The target was a bacterial DUF1902 domain-containing protein.

Target sequence: MEYIIKINWDNEAGVWIATSDDIRGLVLESGSIDALMERVRYAVPDLLQENNQIPHNQTTLHFCAEKSERMYA

Starting nanobody (VHH), numbered sequentially along the chain: QVQLQESGGGLVQAGGSLRLSCAASGNSISNYDAGWYRQAPGKEREFVASINRSGYTYYADSVKGRFTISRDNAKNTVYLQMNSLKPEDTAVYYCAVGEEGVGTLPSSYDYWGQGTQVTVSS

Modelled complex:
């Protein structure tokens, strides 16, 4: 079972935000992508149980990170 | 230590509106994630809404479009605006905050209020 984790940069707050359409209620933030991915890994089992989603033996987290920046000359 | 006090509950007719307040004391909650939960008699506590310290909001499907969570860090307060209320919204509403709140996960919140009763009559 593969769960997609979207990681987007919030320019106003200056942090990365992790959400997922596959895991209801997953909302985490961090200034570091590595720290954010670690927090997601620890939170997913508890969220799946809270959501009554049955965990699988072969669960994969697929992280997609995106940031847009303007460049000046 | 953070102490939370909910207010703004009461009796309201279906279709009406209420605004709940959650005042924090003991420490600033500006670096805390916050959420609202509710519990009806004979039922388990259920997630209503959350707001991260950065302002990102998330809602249960049953309240999406009707409820709005917000925060005012200068007043050390979290709010829940409840519009288009239904009898099934009747419950005790609890405010919670945590340093590493995870959306809908109640065990991720460190401090809880005592609750405020909301009763929606038909």
């Amino acid at each position: 079972m593969e769960y997609i984790i979207k990681i987007n940069w919030d320019n106003e707050a200056g942090v990365w935000i992790a959400t997922s359409d596959d895991i209801r209620g997953l909302v985490l933030e961090s200034g570091s992508i590595d720290a954010l991915m670690e927090r997601v890994r620890y939170a997913v089992p508890d969220l799946l149980q809270e959501n009554n989603q049955i965990p699988h033996n072969q669960t994969t987290l697929h992280f997609c990170a995106e940031k847009s920046e303007r460049m000046y000359a | 230590q953070v102490q939370l006090q909910e207010s703004g509950g009461g009796l309201v007719q279906a279709g009406g509106s209420l605004r709940l307040s959650c005042a924090a004391s003991g420490n600033s909650i500006s670096n805390y994630d916050a959420g609202w939960y509710r519990q009806a008699p004979g039922k388990e506590r259920e997630f209503v809404a959350s707001i991260n310290r950065s302002g990102y909001t998330y809602y249960a499907d049953s309240v999406k479009g009707r409820f709005t969570i917000s925060r005012d860090n200068a007043k050390n307060t979290v709010y829940l605006q409840m519009n288009s209320l239904k009898p099934e919204d009747t419950a005790v509403y609890y405010c919670a905050v945590g340093e590493e709140g995870v959306g809908t996960l109640p065990s991720s919140y460190d401090y809880w209020g005592q609750g405020t009763q909301v009763t929606v009559s038909s």

Every structure and every effect on binding described here came from computation, not from experiment.

With Y56T in the binder's CDR2, the hold on the target was predicted to loosen. The replacement exchanged a large aromatic ring for a short, branched alcohol. Neither this variant nor the starting design could be placed reliably on the target, so no particular contact explained the decline.

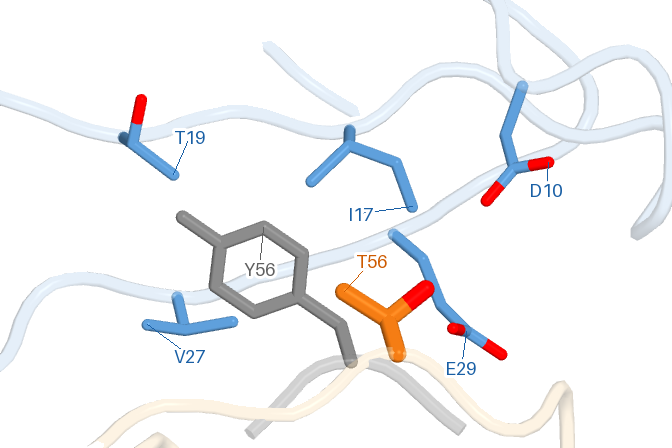
Y56T near target D10, I17, T19, V27 and E29, with the old side chain in gray, the new one in orange and the target's residues in blue. Here and below, any dashes link polar atoms that lie close in one sampled model; a bond that most other predictions lack is treated as absent in the text.

The computed verdict on Y58Q, also in CDR2, was a probable loss of affinity relative to the starting design. Glutamine kept the ability to form hydrogen bonds but gave up the flat face of tyrosine. The binding geometry was uncertain with either residue.

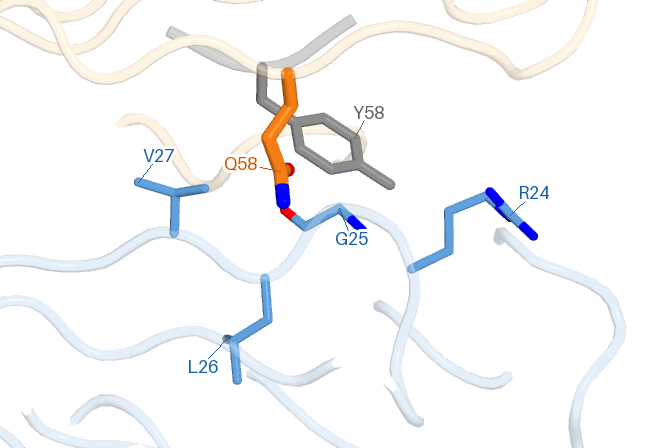
Y58Q with target R24, G25, L26 and V27.

After S54Q, the binder was expected to hold the target more loosely than the starting design did. A small polar side chain in CDR2 had become a longer, more flexible one, and the complex still had no dependable arrangement from which to read a cause.

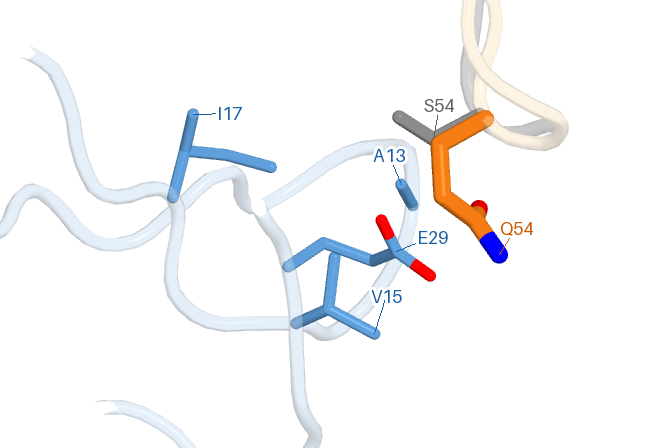
S54Q with target A13, V15, I17 and E29.

Y56D was modelled as probably weaker than the starting design. Aspartate put a negative charge in place of the ring, but with the binder's position unsettled, the effects of charge and size could not be separated.

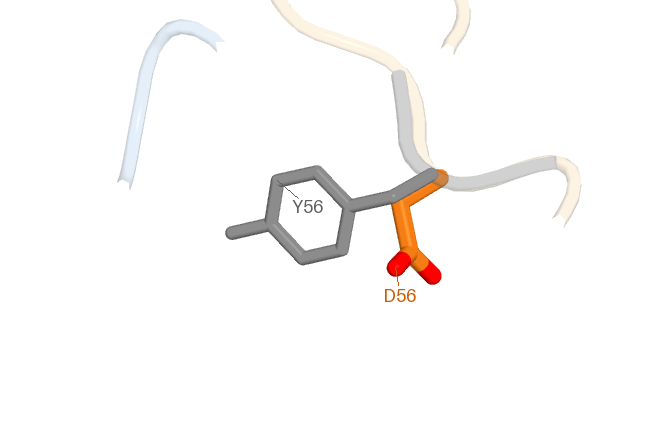
Y56D, with the old binder laid onto the new pose and no target residue close enough to be drawn.

With Y58R present, the predicted grip on the target slackened. Like glutamine before it, the long, positively charged arginine fared worse than tyrosine at this position and left the docking ambiguous.

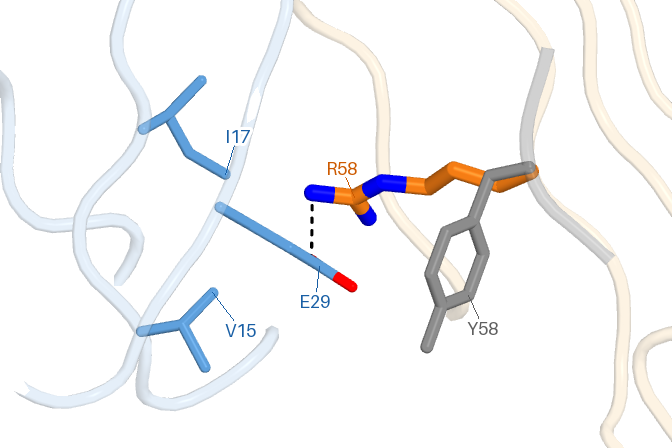
Y58R near target V15, I17 and E29, with the old binder laid onto the new pose.

For V102W, in the binder's CDR3, the calculation pointed to lower affinity than that of the starting design. Tryptophan offered far more nonpolar surface than valine, but such surface helps only where it fits, and no well-defined complex emerged.

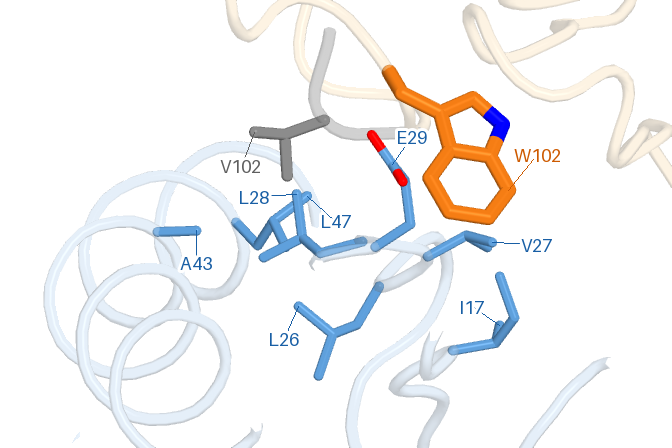
V102W with target I17, L26, V27, L28, E29, A43 and L47.

After V102L, the modelled binder held on less tightly than the starting design. Even this modest enlargement, which kept the side chain aliphatic, was disfavored. The pose was again too uncertain to show why.

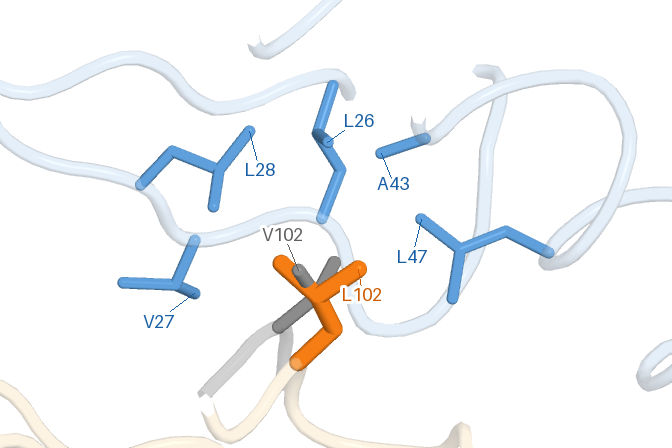
V102L with target L26, V27, L28, A43 and L47.

G55R, in CDR2, was predicted to bind more tightly than the starting design. The binder now took up a credible position on the target, yet its new arginine made no persistent contact there, so direct interactions did not explain the gain. Replacing a flexible glycine may have restricted the shape of the loop and helped to present its neighbors. This variant became the best design so far, and R55 was carried forward.

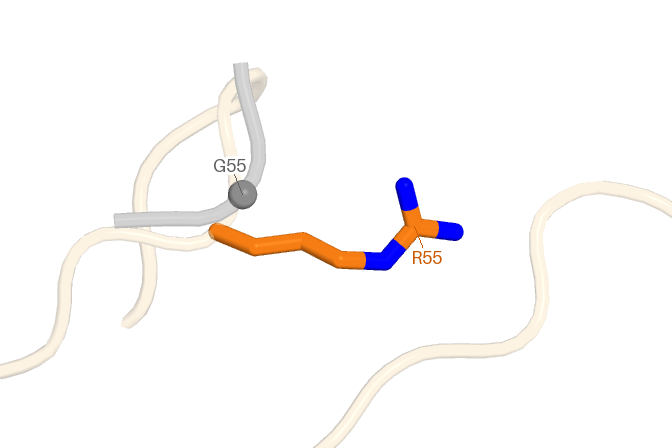
G55R, with no target residue close enough to be drawn.

With S54H added to the G55R design, the hold on the target was expected to loosen greatly. The binder's S54 had formed a hydrogen bond to E29, on a strand of the target, and with histidine the complex lost its defined arrangement. A small hydroxyl probably suited this close approach to a carboxylate better than a bulky ring, a reading consistent with the earlier result for glutamine.

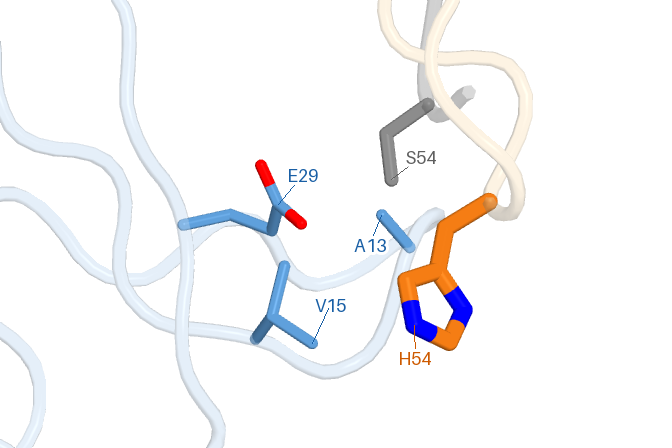
S54H with target A13, V15 and E29.

The forecast for Y56R was a large loss of affinity against the best design so far. The binder's Y56 had made a hydrogen bond to target D10 and rested against both D10 and the strand residue I17. Arginine could in principle have paired with the aspartate, but no reliable pose remained. A complementary charge apparently could not stand in for the ring.

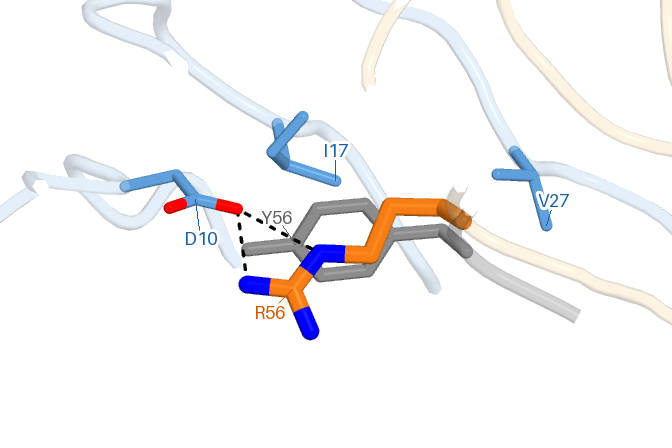
Y56R with target D10, I17 and V27.

After N52H, in CDR2, the binder was predicted to hold on more loosely than the best design so far. Its N52 had lain against target V27 while forming a hydrogen bond to target E29. Histidine can also donate a hydrogen bond, but the variant could not be docked with confidence, perhaps because a rigid ring fitted this space poorly.

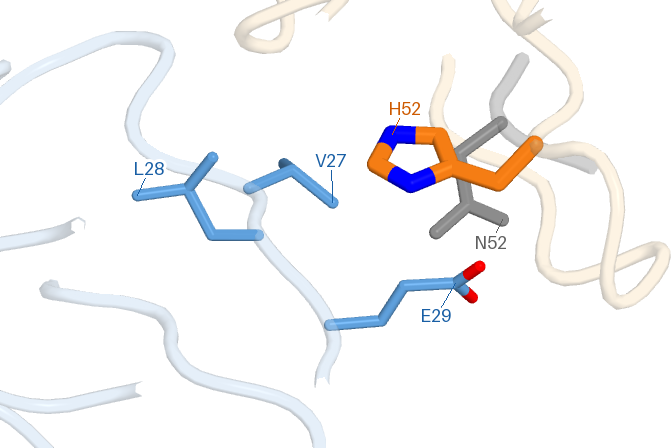
N52H with target V27, L28 and E29.

Y56Q was computed to be much weaker than the best design so far. Glutamine might have imitated tyrosine's hydrogen bond to target D10, but it had no comparable face to lay on target I17, and the binder's placement became uncertain. Polarity alone seemed insufficient here.

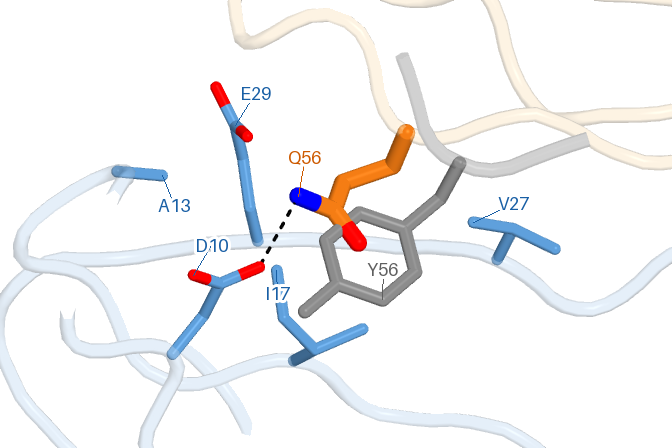
Y56Q with target D10, A13, I17, V27 and E29.

With Y56G in place, the predicted hold weakened sharply. Glycine removed the side chain that had touched target D10 and I17, and it also freed the backbone. Either change could have contributed to the loss of a settled binding mode.

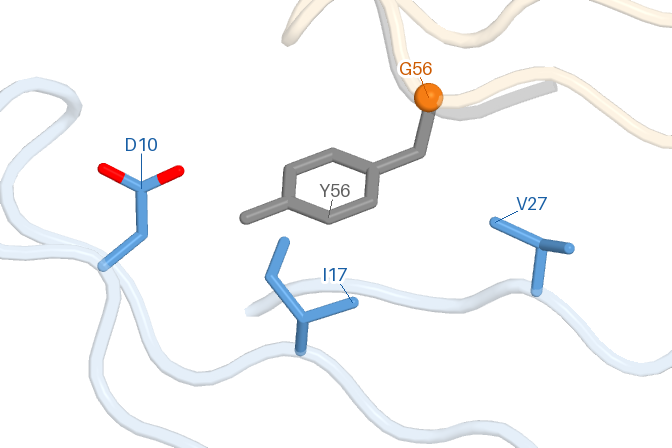
Y56G near target D10, I17 and V27, with the variant laid onto the earlier design's pose.

The modelled result of Y56V was a steep fall in affinity from the best design so far. Valine was chemically a reasonable partner for target I17, but it lacked the reach, breadth and hydroxyl of tyrosine, and no trustworthy pose was found. Nonpolar character by itself did not appear to be enough.

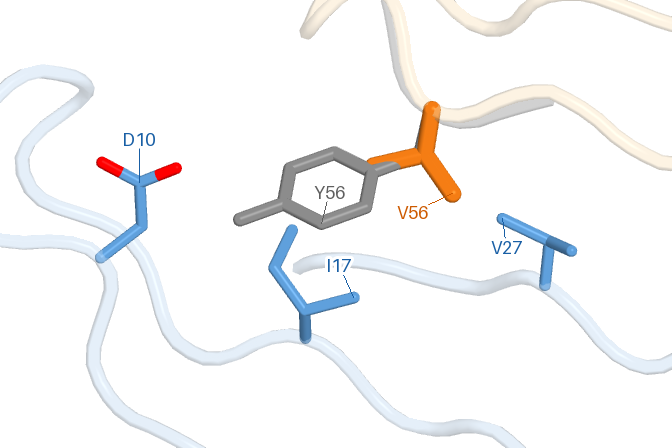
Y56V near target D10, I17 and V27, with the variant laid onto the earlier design's pose.

After N52L, the binder was expected to hold the target more tightly than the best design so far. Leucine gave up the asparagine's hydrogen bond to target E29 and instead lay across target V27, L28 and E29. The binder's S54 gained a backbone hydrogen bond to E29, which may have compensated.

Other contacts shifted as well. The binder's Y56 lost both its hydrogen bond and its packing with target D10, and its R53 stopped packing against E29. Like charges also drew together, with binder D33 near target E29 and binder R53 near target R39. Broader nonpolar contact and the new backbone bond plausibly outweighed these costs. L52 was carried forward with R55.

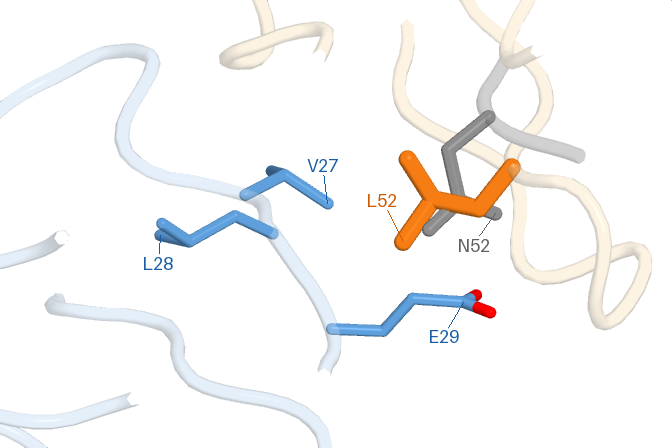
N52L with target V27, L28 and E29.

Y56H was predicted to be far weaker than the G55R/N52L design. In that design the binder's tyrosine spanned target I17 and T19, on a strand, and V27, in a loop. Histidine kept only the contact with I17. Its smaller, more polar ring seemed unable to cover the whole patch, suggesting that size mattered as well as aromatic character.

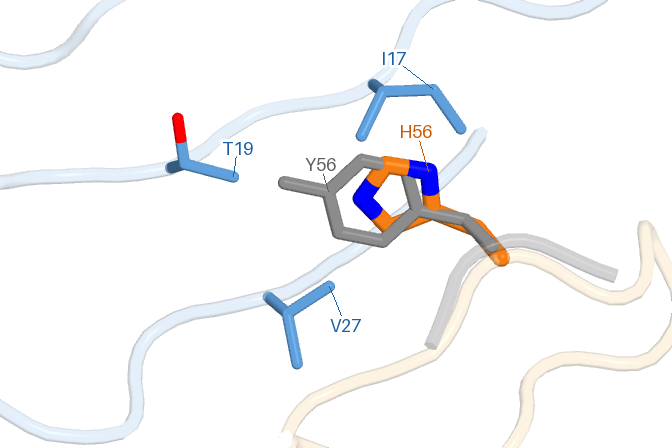
Y56H with target I17, T19 and V27.

With P106A in CDR3, the binder's hold was predicted to tighten. Proline had rested against E50, on the target's helix, whereas alanine only grazed it, and the binder's V102 also lost its contact with target L47. These losses did not account for the improvement. Release of proline's constraint on the backbone may have let the loop sit more comfortably. A106 joined L52 and R55 in the best design so far.

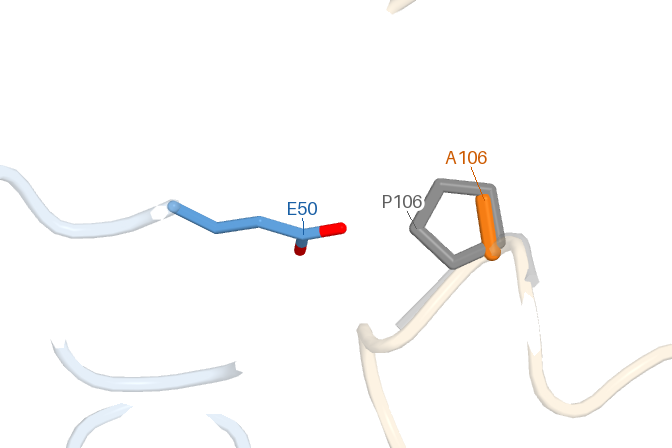
P106A with target E50.

For Y56D, now made in the G55R/N52L/P106A design, the calculation indicated a large loss of affinity. Tyrosine had still covered target I17, T19 and V27, while aspartate left the binder without a convincing position. A short, charged side chain would offer little to this largely nonpolar patch and would be costly to strip of water. The direction agreed with the same replacement in the starting design.

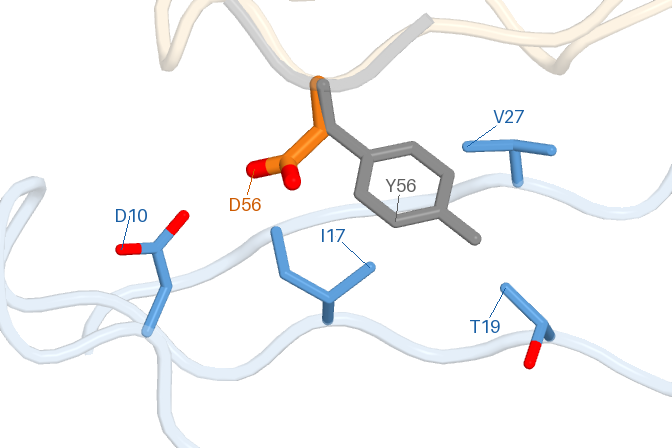
Y56D with target D10, I17, T19 and V27.

After L52Y, the modelled binder held the target more loosely than the best design so far. Tyrosine kept the packing against target V27 and E29 and added a hydrogen bond to the backbone of V27, and the binder's E100 gained a salt bridge with target R39. However, position 52 no longer touched target L28, and the binder's Y56 lost contact with target T19. The larger ring probably disturbed a close fit that the new polar bonds did not make up for. Leucine was retained.

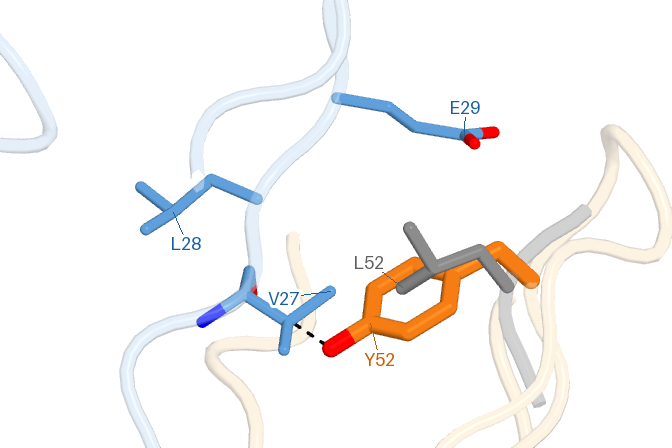
L52Y with target V27, L28 and E29.

The best design overall was N52L/G55R/P106A. It was predicted to bind far better than the starting nanobody, and its interface was modelled with confidence.

Final sequence: QVQLQESGGGLVQAGGSLRLSCAASGNSISNYDAGWYRQAPGKEREFVASILRSRYTYYADSVKGRFTISRDNAKNTVYLQMNSLKPEDTAVYYCAVGEEGVGTLASSYDYWGQGTQVTVSS

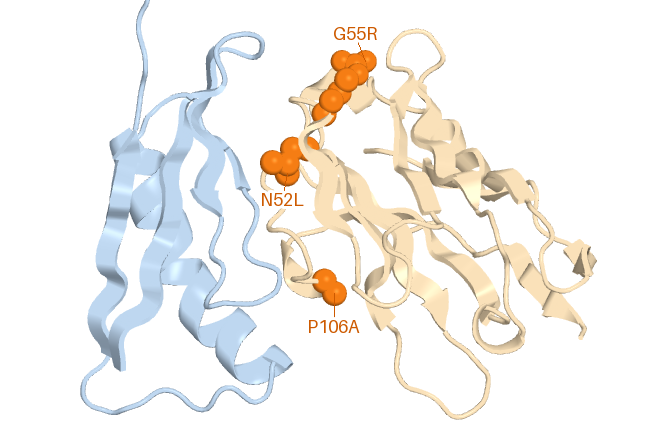
The final complex, with the target in pale blue, the binder in pale orange and the side chains of N52L, G55R and P106A as orange spheres.

For this target, the predictions favored a binder whose CDR2 and CDR3 converged on the stretch from G25 to E29. In CDR2, the position most thoroughly tested was Y56, whose broad ring covered target I17, T19 and V27. Every alternative tried there, whether small, aliphatic, polar, charged or a smaller ring, fared worse. Position 52 was best filled by leucine, a medium-sized aliphatic residue lying over target V27, L28 and E29, while both rings tried there were disfavored.

Target E29 was served by polar partners, with hydrogen bonds from the side chain and backbone of the binder's S54 and a salt bridge from its R53. Serine was preferred to larger residues at 54. The binder's D33 remained close to the like charge of E29, and its replacement was not tested. The binder's Y58 lay on target G25 and V27 and made a hydrogen bond to the G25 backbone.

CDR3 relied heavily on its main chain. The binder's G103 and T104 formed backbone-to-backbone hydrogen bonds with target V27 and G25, respectively, while its G101 made a backbone hydrogen bond to target R39 and its E100 rested against that arginine. Nonpolar side chains met the helix, with binder V102 against target A43 and the strand residue L28, and binder L105 against target A43, D46, L47 and E50. Of these CDR3 positions only 102 was varied. Valine was preferred to larger residues there, and tyrosine to glutamine or arginine at 58, although both comparisons were made while the pose was still uncertain.

The predictions also favored arginine over glycine at binder position 55 and alanine over proline at 106. Neither made substantial contact with the target, so both may have acted through loop shape. The changes most clearly to be avoided were removing the tyrosine at 56, enlarging the serine at 54, and placing a ring at 52, even one that brought an extra hydrogen bond.